Engineer: The target is the phosphocarrier protein HPr from Gammaproteobacteria: MPEQNIEIINRLGLHARAAAKFSTTASQFSCKISVICHGKVVNGKSIMGLMMLAAARGTEIRIATEGADENEAMTALRELIENRFGEPE

The starting binder is a nanobody: EVQLLESGGGLVQPGGSLRLSCAASGRTSGVNEMAWFRQAPGKERELVSEILSGGGLNYADSVKGRFTISRDNSKNTLYLQMNSLKPEDTAVYYCNAVRQGRGDVYQYWGQGTLVTVSS

Modelled complex:
């Protein structure tokens, strides 16, 4: 079960549009995806769950993946965050 | 635009049951997630249960085994069956919907329905 700590680097953080892109990417995989931040654990496939984390730029979140495609999911989500959710800043 | 109307709240004794309904109307095509939240006096609004776009269900740990979320697509209605109610479940319960369209995300809230669990 891989777990990684990843810093949010886009200017607006894990706001509604970013949360939707995270959820859409996570939903491509069959594995369980959990996101942990500020002591809260949310389902990584839930837009509302992700928005409740209120993860601003510079916040470190922890992603855990568990299942057949757990490594592929971790790679995809890490790349999405590192690409600022496709946002120009 | 999506309108959400909750109903079914009320006063019930501990151990009792209630069924909440949330009727959705308007631009409901594209609604991805629907959820129940609750807010007790002096506390933050918290997620109770949700249905994800793929049909997956989530429950807060405090309600697992007691509450059941469901959706009737033919009536555009979300339900929350609440069994074995406790005083700690006393709160205003809100329906929430998330709709995606053309790269944007829209969030909608109902007005809330009060559930009071007291002897």
């Amino acid at each position: 079960m891989p777990e990684q700590n990843i810093e949010i680097i886009n200017r607006l953080g894990l706001h509604a549009r970013a949360a939707a892109k995270f959820s859409t990417t996570a939903s491509q995989f069959s594995c369980k995806i959990s996101v942990i931040c500020h002591g809260k654990v949310v389902n990584g496939k839930s837009i509302m769950g992700l928005m409740m984390l209120a993860a601003a730029r510079g916040t470190e979140i922890r992603i855990a993946t568990e299942g057949a495609d757990e490594n592929e999911a971790m790679t995809a989500l890490r790349e999405l965050i590192e690409n600022r959710f496709g946002e120009p800043e | 635009e999506v309108q959400l109307l909750e109903s079914g709240g009320g006063l019930v004794q501990p151990g009792g049951s209630l069924r909440l309904s949330c009727a959705a109307s308007g631009r409901t095509s594209g609604v991805n997630e629907m959820a129940w939240f609750r807010q007790a006096p002096g506390k933050e609004r918290e997620l109770v249960s949700e249905i994800l776009s793929g049909g997956g269900l989530n429950y807060a740990d405090s309600v697992k085994g007691r509450f059941t979320i469901s959706r009737d697509n033919s009536k555009n209605t979300l339900y929350l069956q609440m069994n074995s109610l406790k005083p700690e479940d006393t709160a205003v319960y809100y329906c929430n919907a998330v709709r995606q369209g053309r790269g944007d995300v829209y969030q909608y809230w109902g007005q809330g329905t009060l559930v009071t669990v007291s002897s």

Numbering runs sequentially along each chain, with no antibody scheme. Where does the nanobody sit?

Analyst: All structures and binding effects here are computed, not measured, and could be mistaken. The site spans HPr's helical residues Ala16, Arg17, Ala20, Ser23, Thr24, Ile47, Met48, Met51 and Met52, with Asn43 on a strand and Lys45 and Ser46 in a loop. Each variant is built on the best design so far, the incumbent, and compared with it.

Engineer: Should the nanobody's Glu33Asp with Leu52Ala be considered a gain-of-binding variant?

Analyst: No, it is predicted to lose a great deal of binding. In CDR1, Glu33 rests against HPr's Ser46 and Ile47 and hydrogen-bonds to the backbone of Ile47 and Met48. In CDR2, Leu52 lies against Lys45 and Ser46. Shortening both may put this stretch out of reach, but no reliable pose emerges, and neither mutation can be blamed alone.

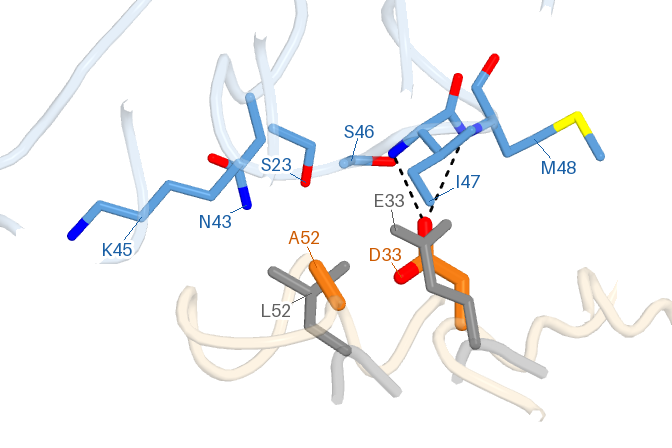
Glu33Asp and Leu52Ala near HPr's Lys45, Ser46, Ile47 and Met48, with old side chains gray, new ones orange and target residues blue. Throughout, dashed lines are the polar contacts of just the one model drawn; a bond that most other predictions lack is treated as absent in the text.

Engineer: Does Asn58Gly in CDR2 make the association less stable?

Analyst: No, predicted stability is about the same. Asn58 only grazes HPr's Asn43, and glycine makes no lasting contact, so there seems little to lose. The starting design remains the incumbent.

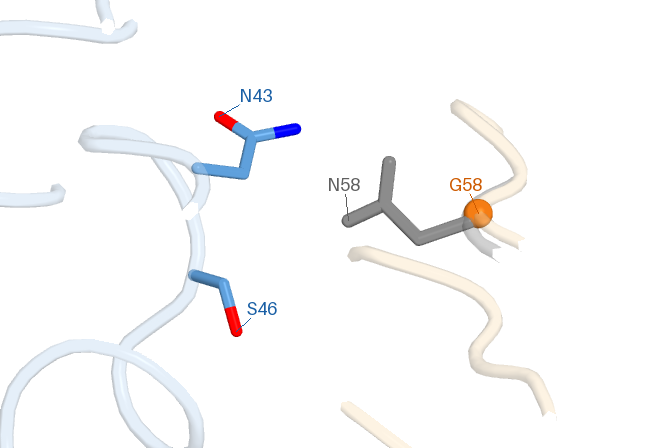
Asn58Gly beside HPr's Asn43 and Ser46.

Engineer: If we swap in Gly103Tyr in CDR3, does the binder hold on any differently?

Analyst: Yes, its modelled hold weakens. The backbone hydrogen bond to HPr's Arg17 survives, so the contacts don't explain the loss. The loop may accommodate a large ring poorly.

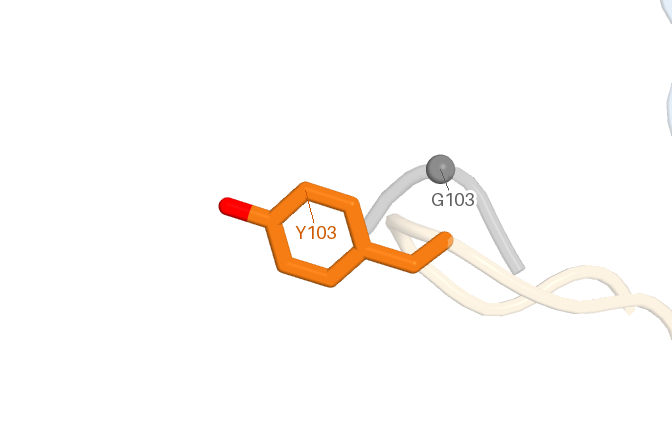
Gly103Tyr, with no target residue close enough to be drawn.

Engineer: Would it bind better or worse after Asp104Trp, next door?

Analyst: Worse, by prediction. Asp104 forms a salt bridge with HPr's Arg17, whereas tryptophan finds no stable partner. The nanobody's Gly103 also loses its backbone bond to Arg17, suggesting that the bulky ring disturbs the loop.

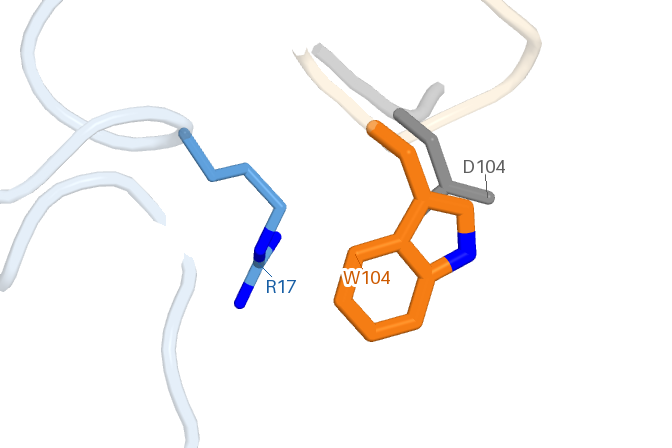
Asp104Trp beside HPr's Arg17.

Engineer: Does Leu52Lys with Val105Ile count as a gain-of-binding variant?

Analyst: No, predicted binding falls sharply. Leu52 normally lies against HPr's Lys45 and Ser46, and CDR3's Val105 against Ala16. The variant has no dependable pose. Putting a positive charge beside Lys45 is a plausible cause, though the larger isoleucine could contribute.

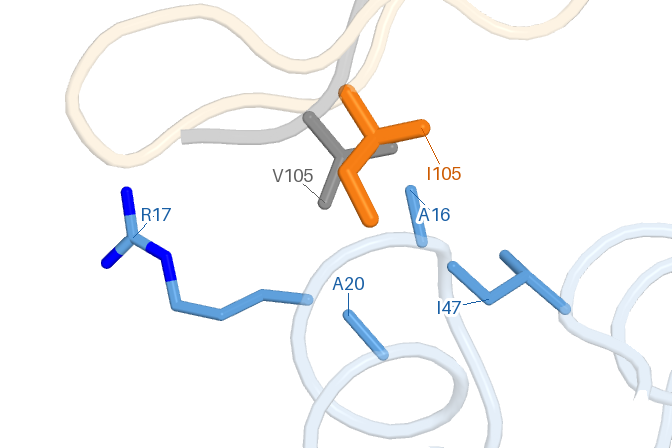
Val105Ile near HPr's Ala16, Arg17, Ala20 and Ile47.

Engineer: Do Asn58Asp and Val98Ile together make the association less stable?

Analyst: No, it is predicted to become more stable, and this variant becomes the incumbent. Asp58 turns a glancing contact with HPr's Asn43 into a hydrogen bond. In CDR3, Ile98 keeps valine's contacts with Ile47 and Met48, and its extra carbon may fill that greasy surface better. Either or both could supply the gain.

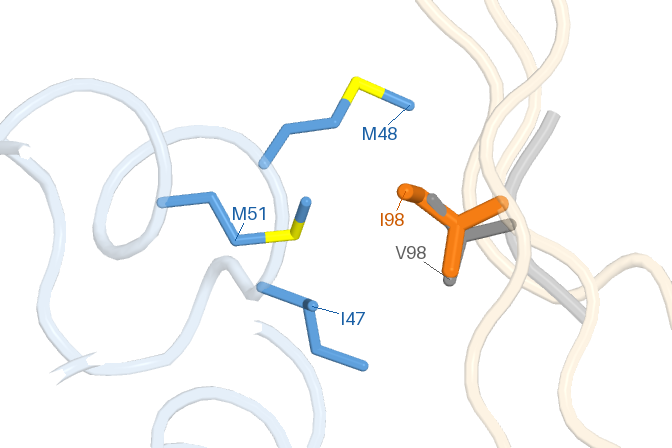
Val98Ile beside HPr's Ile47, Met48 and Met51.

Engineer: With Glu33Gln swapped in, does the binder hold on any differently?

Analyst: Yes, it is expected to hold on better, so Gln33 is carried forward. It still touches HPr's Ile47 and bonds to its backbone, but trades the Met48 backbone bond for one to the Lys45 backbone and adds a hydrogen bond to Ser23. The nanobody's framework Trp109 also settles against Met48. An amide has glutamate's reach but can donate hydrogen bonds as well as accept them, and costs less to bury, which probably suits this spot.

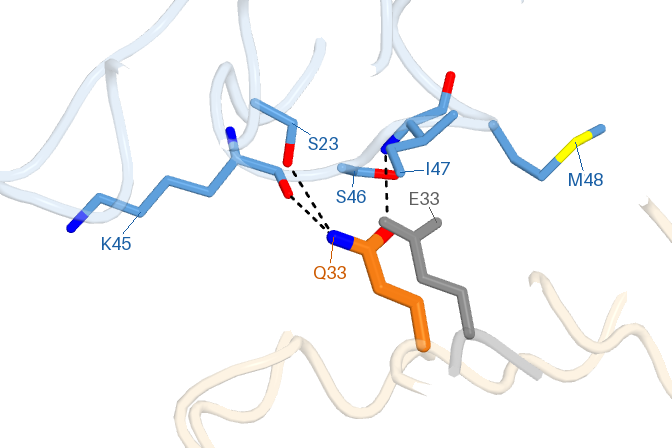
Glu33Gln among HPr's Ser23, Lys45, Ser46, Ile47 and Met48.

Engineer: Would binding be better or worse after Gly56Glu and Gln107Ile?

Analyst: Better, the prediction says, and both join the incumbent. In CDR2, Gly56 has no regular partner, while Glu56 hydrogen-bonds to HPr's Asn43 and forms a salt bridge with Lys45. In CDR3, Ile107 extends glutamine's contact with Met48 to Met51 as well. An acid faces a lysine and a hydrocarbon faces methionines, so both make chemical sense, but their shares can't be separated.

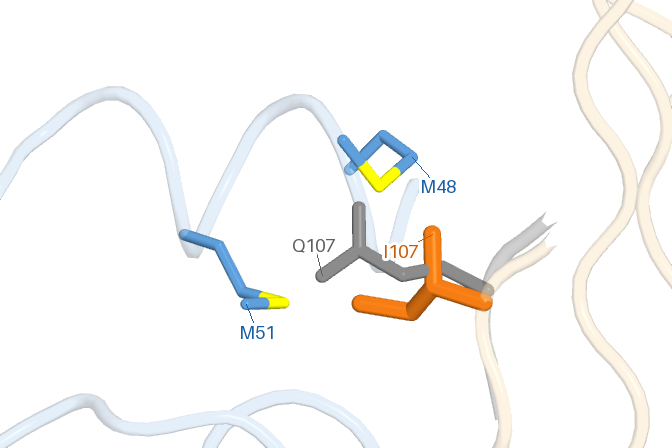
Gln107Ile against HPr's Met48 and Met51.

Engineer: Should Asn96Lys with Gly103Ala, both in CDR3, be considered a gain of binding?

Analyst: No, the predicted loss is large. Lys96 still touches HPr's Met48, and Ala103 keeps the backbone bond to Arg17. However, the nanobody's Ile107 and Trp109 lose contact with Met48, while its Ala35 gains it. A long, charged side chain may upset the fit around that methionine, although alanine's part isn't isolated.

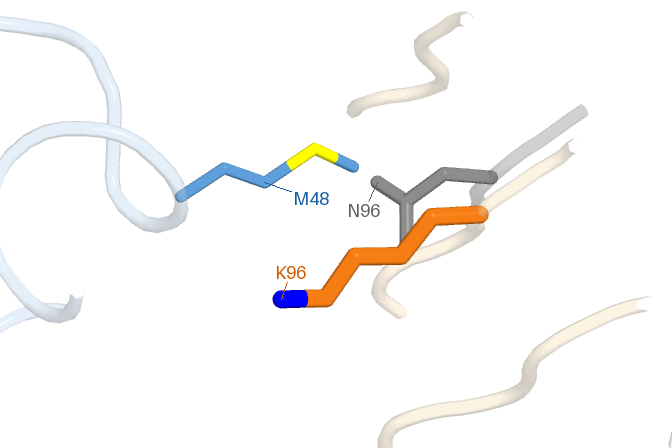
Asn96Lys beside HPr's Met48.

Engineer: Does Leu52Ile with Glu56Asp make the association less stable?

Analyst: Yes, it is modelled as less stable. Ile52 keeps leucine's contacts with HPr's Lys45 and Ser46, but Asp56 loses both the Asn43 hydrogen bond and the Lys45 salt bridge. The charge is unchanged, so shorter reach is the likely problem, though isoleucine's different branching may matter too.

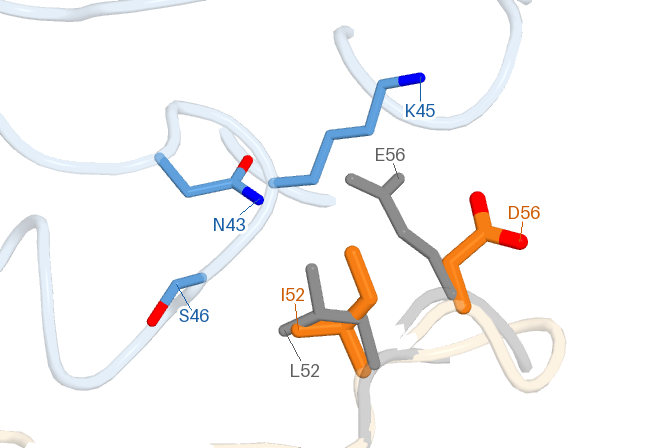
Leu52Ile and Glu56Asp near HPr's Asn43, Lys45 and Ser46.

Engineer: If we swap in Asp104Ser, does the hold change?

Analyst: Not really; it is predicted to be the same as before, and the incumbent stays. Serine gives up the salt bridge to HPr's Arg17 and replaces it with nothing. That bridge apparently contributes little, as is common when water competes for the charges.

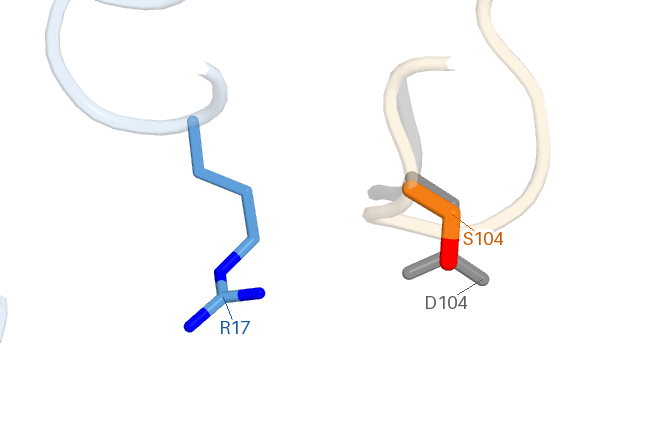
Asp104Ser beside HPr's Arg17.

Engineer: And after Asp104Asn, would it bind better or worse?

Analyst: Neither; predicted binding is similar, so Asp104 stays. The salt bridge goes again, while the nanobody's Val105 comes to rest against HPr's Arg17. With two small neutral residues tolerated, tryptophan's earlier loss looks more like a matter of bulk than of missing charge.

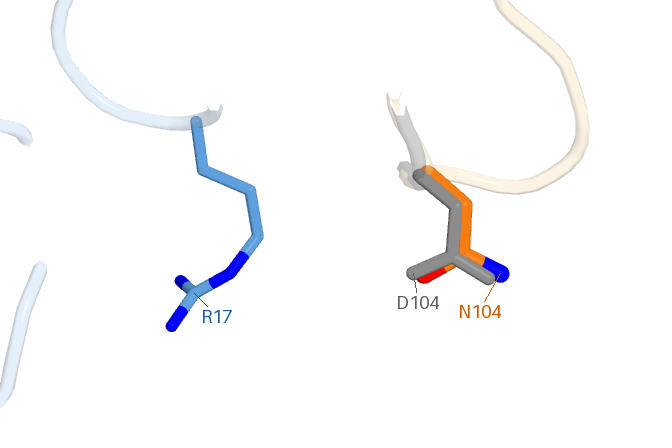
Asp104Asn beside HPr's Arg17.

Engineer: Is Asp58Met a gain-of-binding variant?

Analyst: No, it is expected to lose binding. Methionine only brushes HPr's Asn43, where aspartate makes a hydrogen bond. This single change suggests that Asp58 has value of its own, since a largely nonpolar chain is a poor partner for an amide.

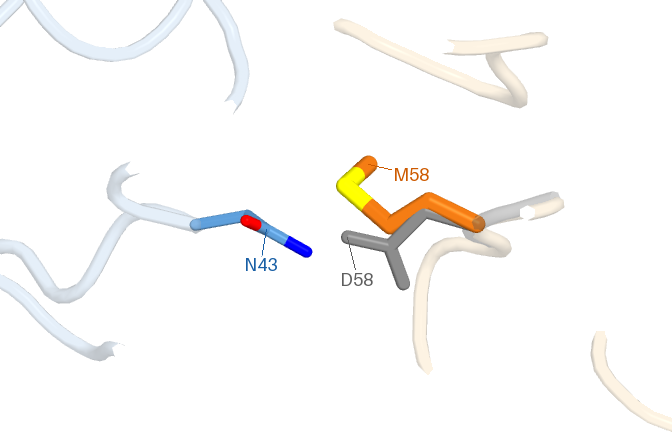
Asp58Met beside HPr's Asn43.

Engineer: Do Glu50His and Ile98Ala make the association less stable?

Analyst: Yes, computed stability drops. In CDR2, His50 preserves glutamate's hydrogen bond to HPr's Ser46 and also touches Asn43. Ala98 gives up isoleucine's contact with Met48 and hardly reaches Ile47, while the nanobody's Val105 picks up Ala20. Lost hydrophobic filling is a reasonable explanation, but removing the acid at 50 could also cost something.

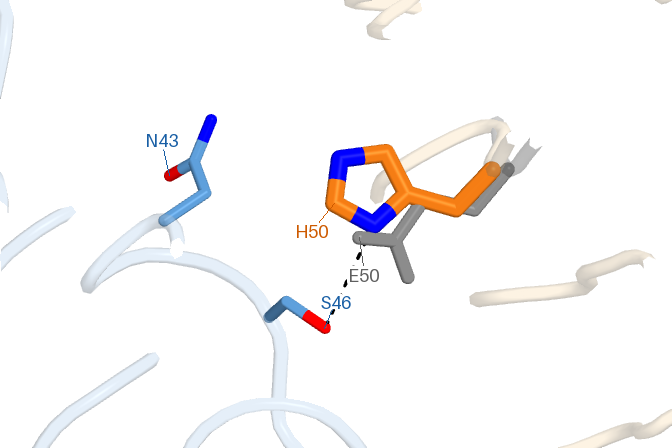
Glu50His near HPr's Asn43 and Ser46.

Engineer: If we swap in Gln33Arg and Glu50Ile, does the binder hold on any differently?

Analyst: Yes, it is predicted to lose its hold badly. No trustworthy pose remains, so I can only infer why. Arginine puts a long cation where Gln33 bonds to HPr's Ser23 and the backbone of Lys45 and Ile47, and isoleucine cannot reproduce Glu50's hydrogen bond to Ser46. Either could be damaging.

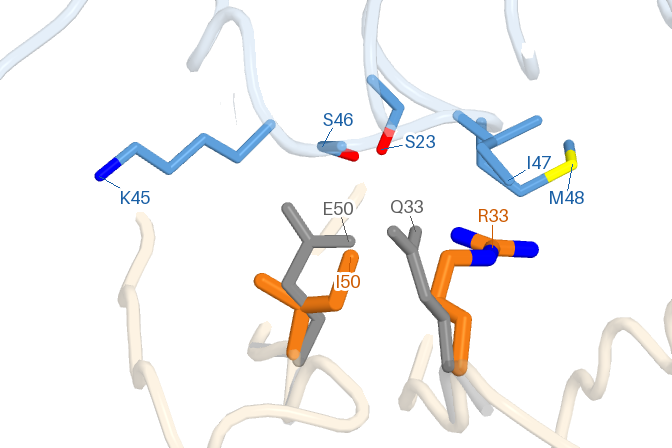
Gln33Arg and Glu50Ile laid onto the incumbent's pose, near HPr's Ser23, Lys45, Ser46, Ile47 and Met48.

Engineer: Would it bind better or worse after Gly103Asn?

Analyst: Neither, it should be similar by prediction, and the incumbent is unchanged. Asn103 only skims HPr's Arg17 in place of the backbone bond, and the nanobody's Asp104 loses its salt bridge. Both links to Arg17 therefore appear dispensable. Glycine isn't essential here either, although tyrosine fares worse.

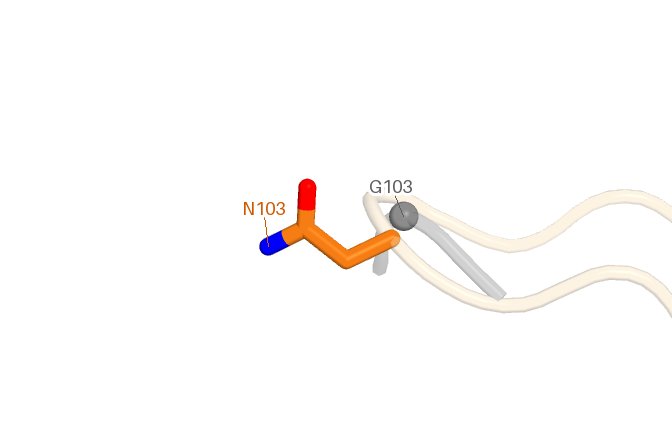
Gly103Asn, with no target residue near enough to be drawn.

Engineer: Should Asp58Phe be considered a gain-of-binding variant?

Analyst: No, predicted binding declines. The hydrogen bond to HPr's Asn43 disappears, and the ring finds no consistent contact. As with methionine, hydrophobic bulk seems no substitute for a polar partner. The earlier indifference to glycine fits, because the asparagine it replaces has no such bond to lose.

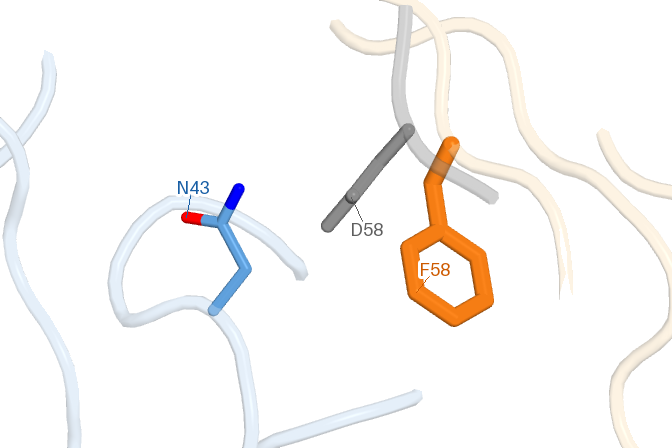
Asp58Phe beside HPr's Asn43.

Engineer: Does Asn96Ser with Ile98Tyr make the association less stable?

Analyst: Yes, far less stable in the prediction. Ser96 scarcely reaches HPr's Met48, which asparagine rests against, and Tyr98 lies on Ile47 instead of Met48. The nanobody's Ile107 and Trp109 also let go of Met48. Its Ala35 now touches that methionine and its Glu44 forms a salt bridge with HPr's Lys40, which suggests a shifted binder. The mutations can't be separated, but the pattern around Met48 echoes the Asn96Lys variant.

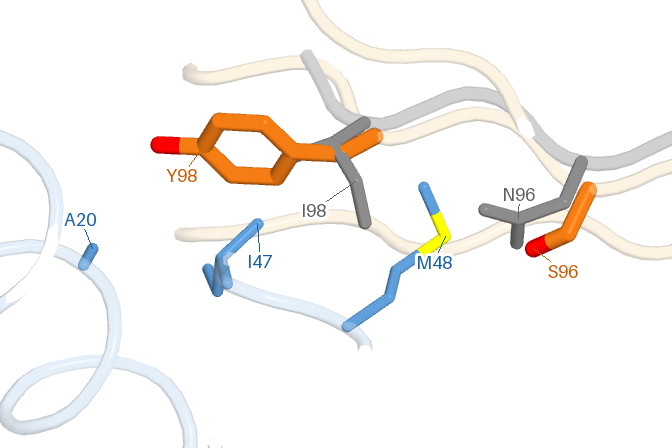
Ile98Tyr and Asn96Ser near HPr's Ala20, Ile47 and Met48.

Engineer: Which design comes out best overall?

Analyst: The incumbent carrying Glu33Gln, Gly56Glu, Asn58Asp, Val98Ile and Gln107Ile. It is predicted to bind far better than the start, with a confidently modelled interface.

Its sequence is: EVQLLESGGGLVQPGGSLRLSCAASGRTSGVNQMAWFRQAPGKERELVSEILSGGELDYADSVKGRFTISRDNSKNTLYLQMNSLKPEDTAVYYCNAIRQGRGDVYIYWGQGTLVTVSS

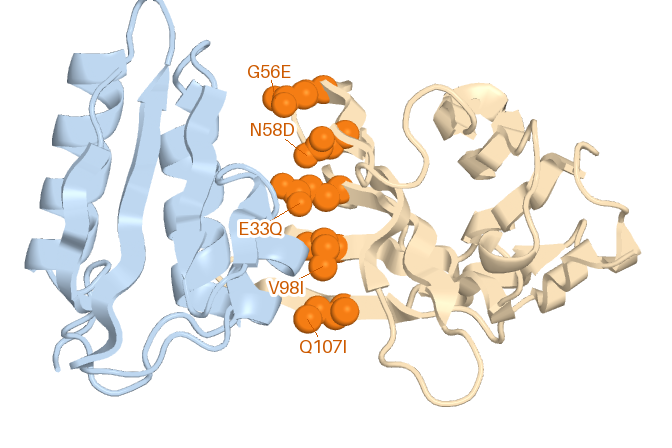
The whole final complex, with HPr pale blue, the nanobody pale orange and the side chains that differ from the start as orange spheres.

Engineer: So what does HPr want from a binder?

Analyst: The predictions favor a close, mostly hydrophobic fit around HPr's Met48, supplied by the nanobody's Phe37, Asn96, Ile98, Ile107 and Trp109, with Phe37 also covering Met52 and Ile107 covering Met51. They favor keeping asparagine at 96 and medium-sized aliphatic side chains at 98 and 107. Both variants that pull Ile107 and Trp109 off Met48 fare much worse, though this evidence comes from paired mutations.

Beside that patch, they favor polar groups with the right reach. The nanobody's Gln33, the only gain shown by a lone mutation, bonds to HPr's Ser23 and the backbone of Lys45 and Ile47. Glu50 serves Ser46, Glu56 reaches Asn43 and Lys45, and Asp58 pairs with Asn43, while Leu52 lies over Lys45 and Ser46.

The links to HPr's Arg17 look optional, and small polar residues are tolerated at the nanobody's 103 and 104. The predictions argue against large aromatics at those positions and hydrophobic residues at 58. More tentatively, they discourage shortening 33, 52, 56 or 98, a large ring at 98, and positive charge at 33, 52 or 96.